Q: What is the target?

A: It is a cytochrome c domain-containing protein from Spirosoma, possibly just one domain of it. The binder is an antibody Fv.

Q: What are the starting sequences, and where is the site?

A: Target: MKPLFIGLILVNLVTMSCRKNDDIGVGPYTTTIACGALNPAQNLPWLRSLIDQFNADIVRAATYKGETYIDLYAYHWSCMGCHIYRCDGSSVDMSQLPTADREEITSRLWSQEPYVLYKRSL

Starting Fv: VH: QVQLQQSGPELVRPGVSVKISCKGSGYTFTDYAIHWVKQSHAESLEWIGVIYSKNGEVNYNQKFKDKATMTVDISSSTAYLELARLTSEDSAIYYCARVDVENLQMAYWGQGTLVTVSS VL: DIVMTQTPKFLLVSAGDKVTITCKASQSVVFLLTWYQQKPGQSPKLLIYYASTRHTGVPDRFTGSGYGTDFTFTISTVQAEDLAVYFCQQPLSEPNTFGGGTKVEIK

Computed backbone of the complex, before any changes:
């Protein structure tokens, strides 16, 4: 490994995913930015871990009142509003939010033109 | 081409159990979940739960958690719904369903399995 | 649970009539509202998702609208083949819940 490796982003060493079949770091979403990270589905450790843990198929982001919300969805789930997180990886209990906040966050995450951070290639 | 083929009708007595099947074809079975839906004669649909075909992970509607058991057999691409301690209230058509990836809604349905509980 | 109240329960109409069906949610589902059609002896068929988007192959006489708690499904010019029960459903939270259905018959 050459010094250039450090110049890329240290966690990319994780490159080191020895799994050839994992396409999180490949495809049209590698230029997305959320939560201060380029390609956050690969480069946010908590998010990459949740994608793997859940076998998630789609990851979306939305900003509302200065906060970024990350939604994970999997084709094997039945709840479109149950897996929402903040940038620190903490889960959001949507039932505890004021109705207006819950509605707007949901609307932005599931909009007709969502900000997609990851989508599993099938 | 996606198909969900369910087992045939069941006529059973109260107090026994029944296990109905849903065989998926035309897609990679382990990439999706199977949903189960009950339709009673009152023209009502009730979501029973969902099972992830890859690992058997389940999520039940609490109304059915003591009535229904969902399982999968990956080798035969088949999901199962077992209904315990049947009563006349369990007489219904039971459907399996799978989502469409484009809209994440249940677009593919089995033909339904009629369960009739008679005394 | 989010309760879905669907009205009317029954409609008897003539071919060419406009059909309007209402679905009311006990709490907001934003625009996450799905409509199904179930013809006699058949499984449910997905017609409309996200309140107003027609599923592929669904004729444009079927439309949906609404946001929050109040949703409307319309058949602009009903045809004999539209004889069915129509259901609304919310996919936002678990358990997913359905409306009680609206039976549409053609005289």
């Amino acid at each position: 490994m050459k010094p250039l490796f450090i110049g890329l982003i240290l966690v990319n060493l994780v490159t080191m995913s020895c799994r050839k079949n994992d396409d999180i770091g490949v495809g049209p979403y590698t230029t997305t930015i959320a939560c201060g990270a380029l390609n956050p589905a690969q480069n946010l450790p908590w998010l990459r871990s949740l994608i793997d843990q859940f076998n998630a198929d789609i990851v979306r982001a939305a900003t509302y009142k200065g906060e970024t919300y990350i939604d994970l969805y999997a084709y094997h789930w039945s709840c479109m509003g149950c897996h929402i997180y903040r940038c620190d990886g903490s889960s959001v209990d949507m039932s505890q939010l004021p109705t207006a906040d819950r509605e707007e966050i949901t609307s932005r995450l599931w909009s007709q033109e969502p900000y997609v951070l990851y989508k599993r290639s099938l | 081409q996606v198909q969900l083929q369910q087992s045939g009708p069941e006529l059973v007595r109260p107090g026994v159990s029944v296990k109905i099947s849903c065989k998926g074809s035309g897609y990679t079975f382990t990439d999706y979940a199977i949903h189960w839906v009950k339709q009673s004669h009152a023209e009502s649909l009730e979501w029973i739960g969902v099972i992830y075909s890859k690992n058997g992970e389940v999520n039940y509607n609490q109304k059915f958690k003591d009535k229904a058991t969902m399982t999968v057999d990956i080798s035969s691409s088949t999901a199962y719904l077992e209904l315990a301690r049947l009563t006349s209230e369990d007489s219904a058509i039971y459907y399996c369903a799978r989502v469409d990836v484009e809209n994440l809604q249940m677009a593919y349905w089995g033909q339904g399995t009629l369960v009739t509980v008679s005394s | 649970d989010i309760v879905m109240t669907q009205t009317p329960k029954f409609l008897l109409v003539s071919a060419g009539d406009k059909v309007t069906i209402t679905c009311k949610a006990s709490q907001s589902v934003v625009f996450l509202l799905t409509w199904y059609q179930q013809k006699p002896g058949q499984s449910p068929k997905l017609l409309i998702y996200y309140a107003s988007t027609r599923h592929t192959g669904v004729p444009d006489r079927f439309t949906g609208s609404g946001y929050g708690t109040d949703f409307t499904f319309t058949i602009s010019t009903v045809q004999a083949e539209d004889l069915a029960v129509y259901f609304c459903q919310q996919p936002l939270s678990e358990p997913n819940t359905f409306g009680g259905g609206t039976k549409v018959e053609i005289k």

The site takes in a loop from Tyr75 to Met80, a helix carrying Arg102, Glu103, Thr106, Ser107 and Trp110, and nearby residues such as Asn55 and Leu122. Antibody residues are marked VH or VL and numbered sequentially along each chain; unmarked residues are the target's. All structures and changes in binding here are computed, not measured.

Q: What does VH Ala33Arg/VL Leu92Thr do?

A: VH Ala33 rests against His76, and VL Leu92 makes backbone hydrogen bonds with Met80 and Gly81. The predicted effect is negative, and no reliable pose emerges. Arginine may be too large to fit beside His76, though either substitution could be responsible.

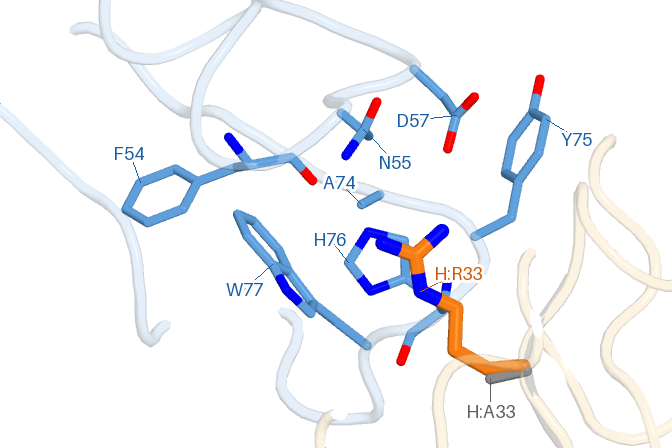
VH Ala33Arg is overlaid on the earlier pose near Tyr75 and His76, with the old side chain gray, the new one orange and target residues blue. Here and below, any dashes link polar atoms that lie close in one sampled model; the text follows the consensus of the predictions, so the two can differ.

Q: And VH Leu104Ser/VL Ser28Arg?

A: VH Leu104 lies against Tyr73, Tyr75 and Trp110, while VL Ser28 hydrogen-bonds to Glu103. The pair is predicted to be damaging, leaving the binding mode uncertain. Small, polar serine is probably a poor replacement for leucine among aromatic rings.

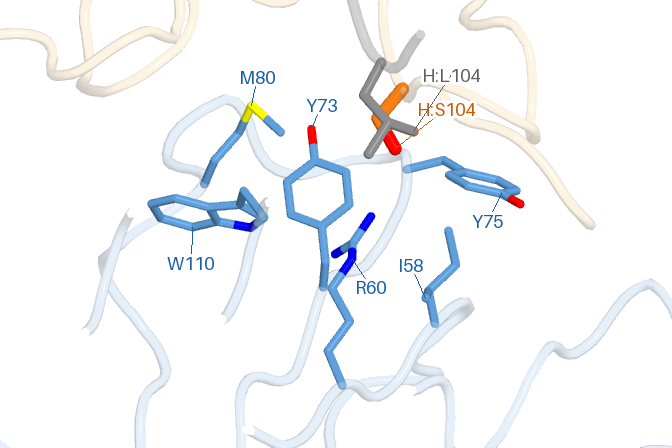
VH Leu104Ser is shown with Tyr73, Tyr75 and Trp110.

Q: What about VH Tyr32Phe/VL Leu92Tyr?

A: VH Tyr32 touches Tyr75, and VL Leu92 holds Met80 and Gly81 through its backbone. The predicted effect is positive, so this becomes the current lead. VH Phe32 reaches Leu122 as well as Tyr75, while VL Tyr92 keeps the backbone bonds and packs against Gly81. Either added contact could explain the gain.

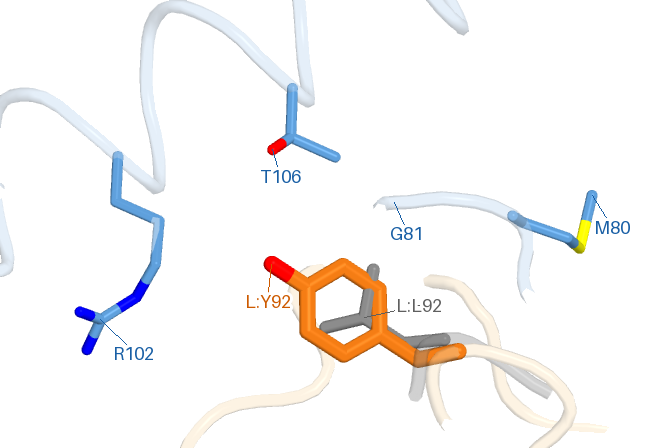
VL Leu92Tyr is shown with Met80, Gly81 and Arg102.

Q: How does VL Tyr92Trp/Glu94Leu fare?

A: VL Tyr92 sits on Met80 and Gly81; VL Glu94 hydrogen-bonds to Ser78 and touches Cys79. This is predicted to be severely damaging, with no dependable pose. Leucine cannot make that side-chain hydrogen bond, and tryptophan may crowd the loop.

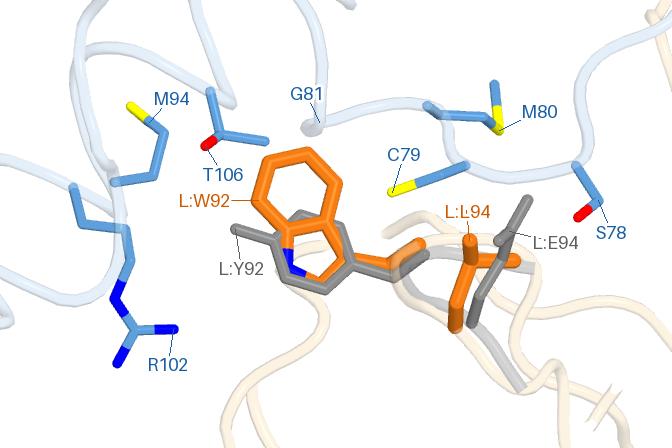
VL Tyr92Trp/Glu94Leu is shown with Ser78, Cys79, Met80 and Gly81.

Q: What happens with VH Val99Ile?

A: VH Val99 packs against Tyr75. The substitution is predicted to be highly advantageous and joins the current lead. VH Ile99 still meets Tyr75, and contacts appear elsewhere: VH Leu104 reaches Ile58, the VL Ser28 backbone hydrogen-bonds to Arg102, and VL Tyr67 to Ser107. The extra methylene may fill space beside the ring and settle the whole Fv.

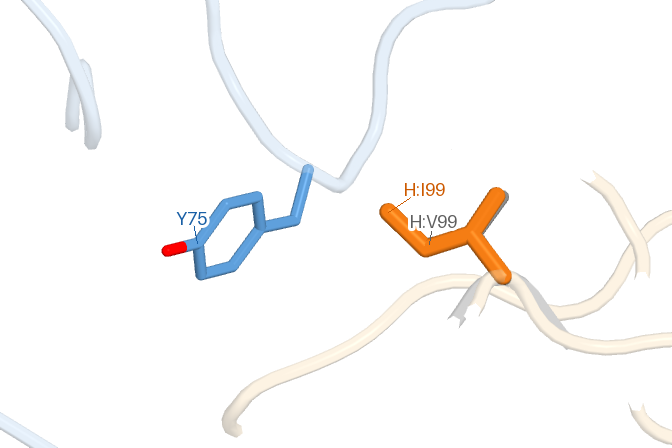
VH Val99Ile is shown with Tyr75.

Q: And VH Ala33Leu/VL Phe31Arg?

A: VH Ala33 touches His76, and VL Phe31 lies on Ser107 and Trp110. The predicted effect is strongly negative, and the complex cannot be placed with confidence. Bulk at VH 33 is again suspect, as is swapping the ring beside Trp110 for a charge.

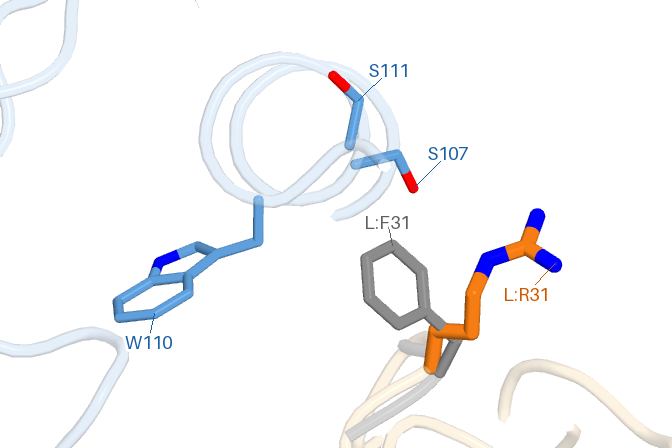
VL Phe31Arg is overlaid on the earlier pose near Ser107 and Trp110.

Q: What comes of VH His35Ile/VL Pro91Asn?

A: VH His35 only grazes Trp77 and Ser78, while VL Pro91 packs on Met80 and bonds to its backbone. Together they are predicted to be very damaging. VH Ile35 has no consistent target contact, and VL Asn91 keeps the hold on Met80. However, VL Ser28 and VL Tyr92 lose hydrogen bonds to Arg102, and VL Tyr67 its bond to Ser107. Perhaps the replaced residues help position the binding loops.

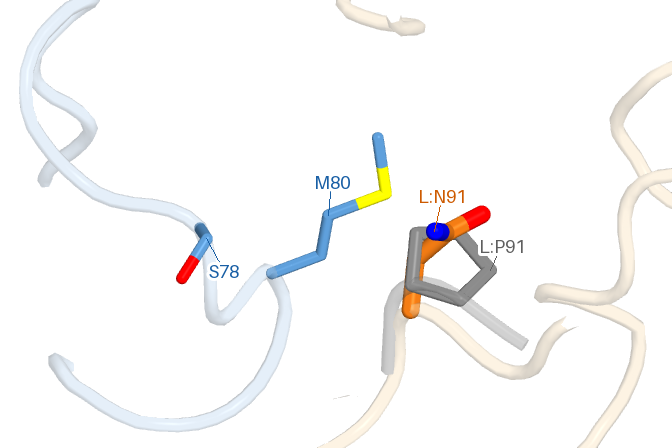
VL Pro91Asn is shown with Ser78 and Met80.

Q: What does VL Leu32Phe/Tyr50Val do?

A: Both original side chains touch Met80. The pair is predicted to be advantageous and is carried into the current lead. VL Phe32 spans Met80, Thr106 and Trp110, whereas VL Val50 makes no lasting contact and VL Pro91 stops packing on Met80. The new ring plausibly bridges loop and helix, and the smaller valine may make room for it.

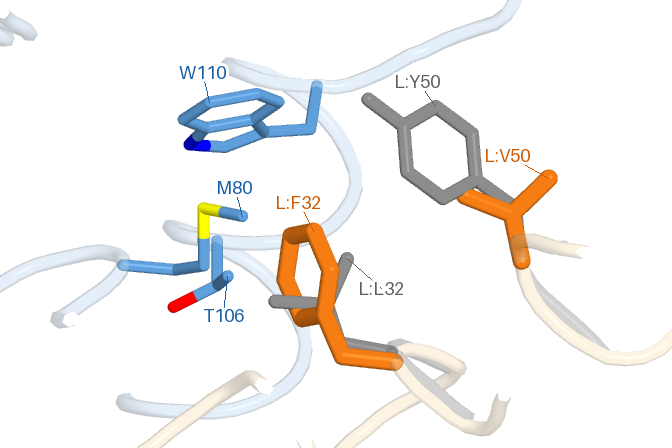
VL Leu32Phe/Tyr50Val is shown with Met80, Thr106 and Trp110.

Q: How about VL Phe32Tyr/Pro91Ile?

A: VL Phe32 meets Met80, Thr106 and Trp110; VL Pro91 now just brushes Ser78 and Met80. A large negative effect is predicted, without a trustworthy pose. The hydroxyl may be unwelcome in this largely nonpolar spot, or losing proline may reshape its loop.

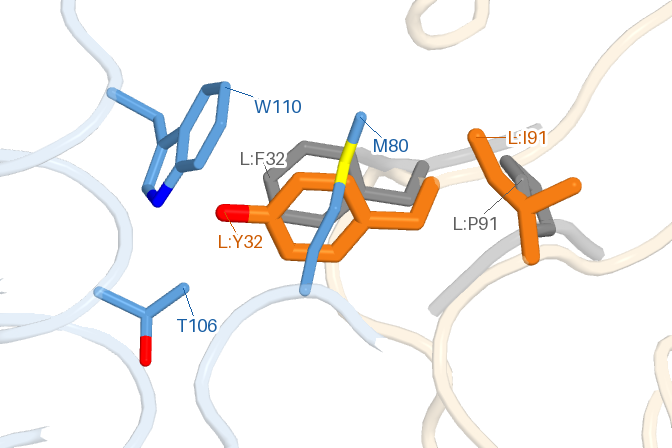
VL Phe32Tyr/Pro91Ile is shown with Met80, Thr106 and Trp110.

Q: And VH Tyr52Gln/VL Tyr92Leu?

A: VH Tyr52 covers Asn55 and His76, while VL Tyr92 holds Met80 and hydrogen-bonds to Arg102. The predicted effect is sharply negative. VH Gln52 touches only His76, and VH Lys54 loses its hydrogen bond to Asn55. VL Leu92 makes backbone bonds to the loop but none to Arg102. These losses apparently outweigh some new packing elsewhere.

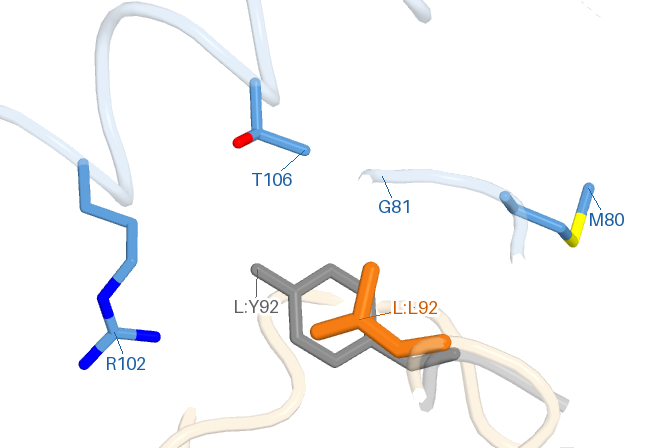
VL Tyr92Leu is shown with Met80, Gly81 and Arg102.

Q: What about VL Pro91Val/Glu94Pro?

A: VL Pro91 lightly touches Ser78 and Met80, and VL Glu94 hydrogen-bonds to Ser78. This is predicted to be damaging. VL Val91 stays peripheral, and VL Pro94 packs on Ser78 and Cys79 without the hydrogen bond, a likely cost. VL Ser28 also loses its bond to Arg102 and its packing on Glu103.

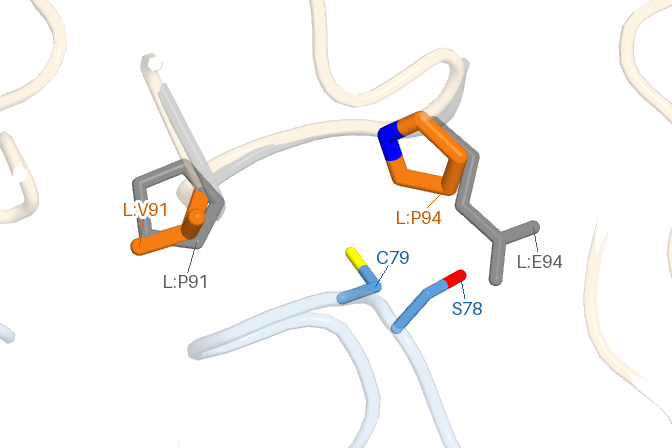
VL Pro91Val/Glu94Pro is shown with Ser78 and Cys79.

Q: How does VH Tyr52Arg/VL Phe32Leu turn out?

A: VH Tyr52 lies on Asn55 and His76, and VL Phe32 on Met80, Thr106 and Trp110. The prediction is that the pair is highly damaging. VH Arg52 forms a salt bridge with Asp57 and hydrogen bonds to His76 and the Asn55 backbone, but sits near the like-charged Arg120. VL Leu32 misses Thr106, and the VH Lys54 and VL Ser28 bonds to Asn55 and Arg102 disappear. The new polar contacts seem unable to offset this.

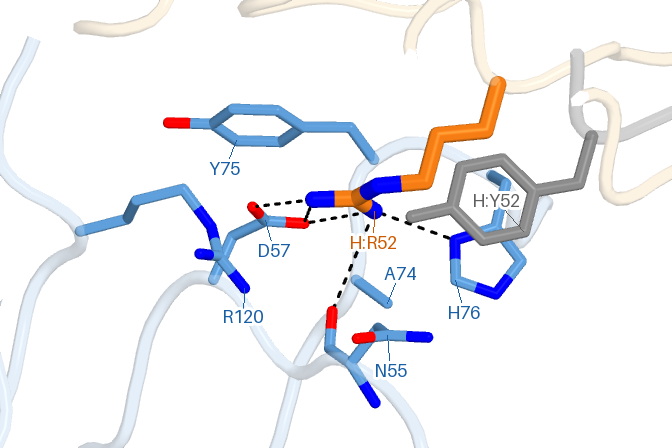
VH Tyr52Arg is shown with Asn55, Asp57, His76 and Arg120.

Q: And VL Phe32Lys alone?

A: VL Phe32 nestles among Met80, Thr106 and Trp110. The predicted effect is strongly negative, and no clear pose results. Lysine probably forces a charge into a patch suited to a nonpolar ring.

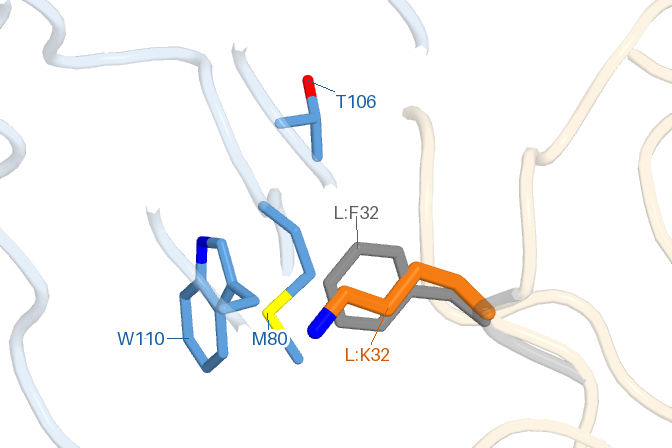
VL Phe32Lys is overlaid on the earlier pose near Met80, Thr106 and Trp110.

Q: What does VH Tyr52His do?

A: VH Tyr52 contacts Asn55 and His76. The substitution is predicted to be severely damaging. VH His52 retains only His76. VH Lys54 lets go of Asn55 and VL Ser28 of Arg102, while the VH Asp31 backbone gains a bond to Arg120. This suggests the Fv shifts on the target.

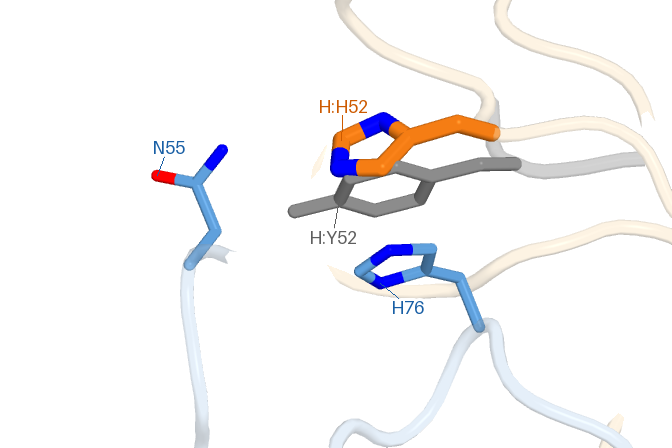
VH Tyr52His is shown with Asn55 and His76.

Q: And VH Tyr52Ala?

A: It removes the same ring from Asn55 and His76. Here the predicted effect is large and negative. VH Ala52 touches His76, as does VH Val50, but the same bonds to Asn55 and Arg102 are lost. With its neighbors unchanged, the tyrosine seems to steady the pose.

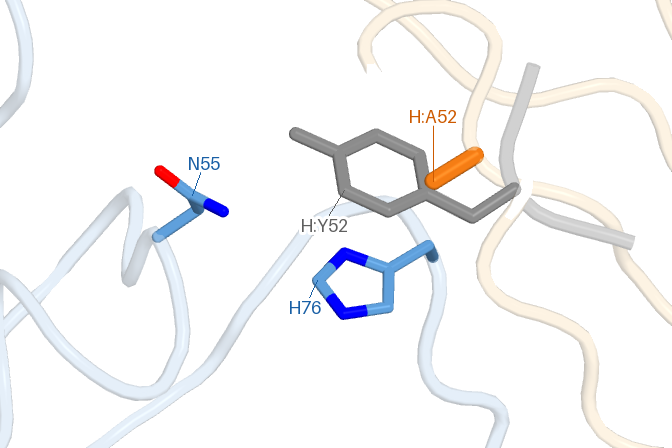
VH Tyr52Ala is shown with Asn55 and His76.

Q: What about VH Ala33Gly/Tyr52Ala?

A: Both original residues touch His76, and VH Tyr52 also meets Asn55. The combination is predicted to be advantageous and becomes the current lead. VH Gly33 forms a backbone-to-backbone hydrogen bond with Tyr75, VH Ala52 touches His76, and the bonds to Asn55 and Arg102 survive. Comparison with the previous round shows that glycine makes the difference when VH 52 is alanine. Dropping the methyl group probably lets the backbones approach.

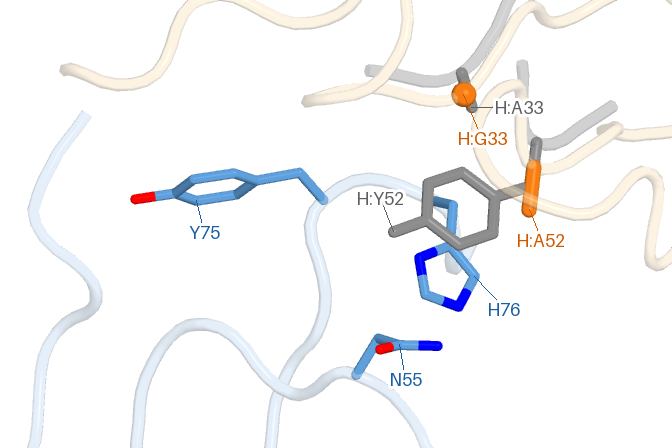
VH Ala33Gly/Tyr52Ala is shown with Asn55, Tyr75 and His76.

Q: How does VH Phe32Tyr/Val101Ile fare?

A: Both original residues pack against Tyr75. The predicted effect is heavily negative. VH Tyr32 only skims Tyr75, His76 and Leu122, while VH Ile101 meets Tyr75 and Leu122. Contacts with Met80 increase, but VH Lys54 loses its bond to Asn55, VL Ser28 its bond to Arg102, and VH Leu104 its contact with Ile58. Added bulk from either substitution may displace the Fv.

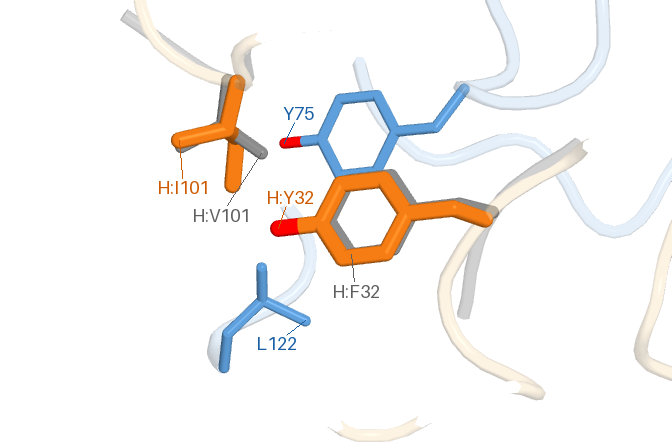
VH Phe32Tyr/Val101Ile is shown with Tyr75 and Leu122.

Q: Which design is best overall?

A: It is the one carrying VH Tyr32Phe/Ala33Gly/Tyr52Ala/Val99Ile and VL Leu32Phe/Tyr50Val/Leu92Tyr. It is predicted to bind far better than the start, with a confidently modelled interface.

Final Fv: VH: QVQLQQSGPELVRPGVSVKISCKGSGYTFTDFGIHWVKQSHAESLEWIGVIASKNGEVNYNQKFKDKATMTVDISSSTAYLELARLTSEDSAIYYCARIDVENLQMAYWGQGTLVTVSS VL: DIVMTQTPKFLLVSAGDKVTITCKASQSVVFFLTWYQQKPGQSPKLLIYVASTRHTGVPDRFTGSGYGTDFTFTISTVQAEDLAVYFCQQPYSEPNTFGGGTKVEIK

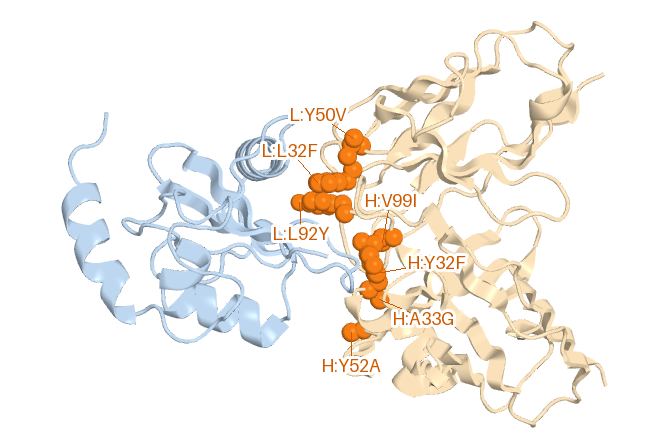
The whole final complex is shown with the target pale blue, the binder pale orange and side chains that differ from the start as orange spheres.

Q: What does this target want from a binder?

A: The predictions favor closely fitted nonpolar side chains around Tyr75: VH Phe32, VH Ile99, VH Val101 and VH Leu104. They favor glycine at VH 33, whose backbone bonds to Tyr75, together with alanine at VH 52. Against Trp110 they favor the rings of VL Phe31 and VL Phe32, the latter also covering Met80 and Thr106. Polar links complete the interface: VH Lys54 to Asn55, VH Asp31 to Arg120, VL Glu94 and VL Asn96 to Ser78, VL Ser28 and VL Tyr92 to Arg102, and VL Tyr67 to Ser107.

They disfavor lysine at VL 32 and replacing VH Tyr52 without the accompanying glycine. Less certainly, since these come from paired substitutions, they argue against bulk at VH 33, serine at VH 104, arginine at VL 31, and replacing VL Pro91 or VL Glu94.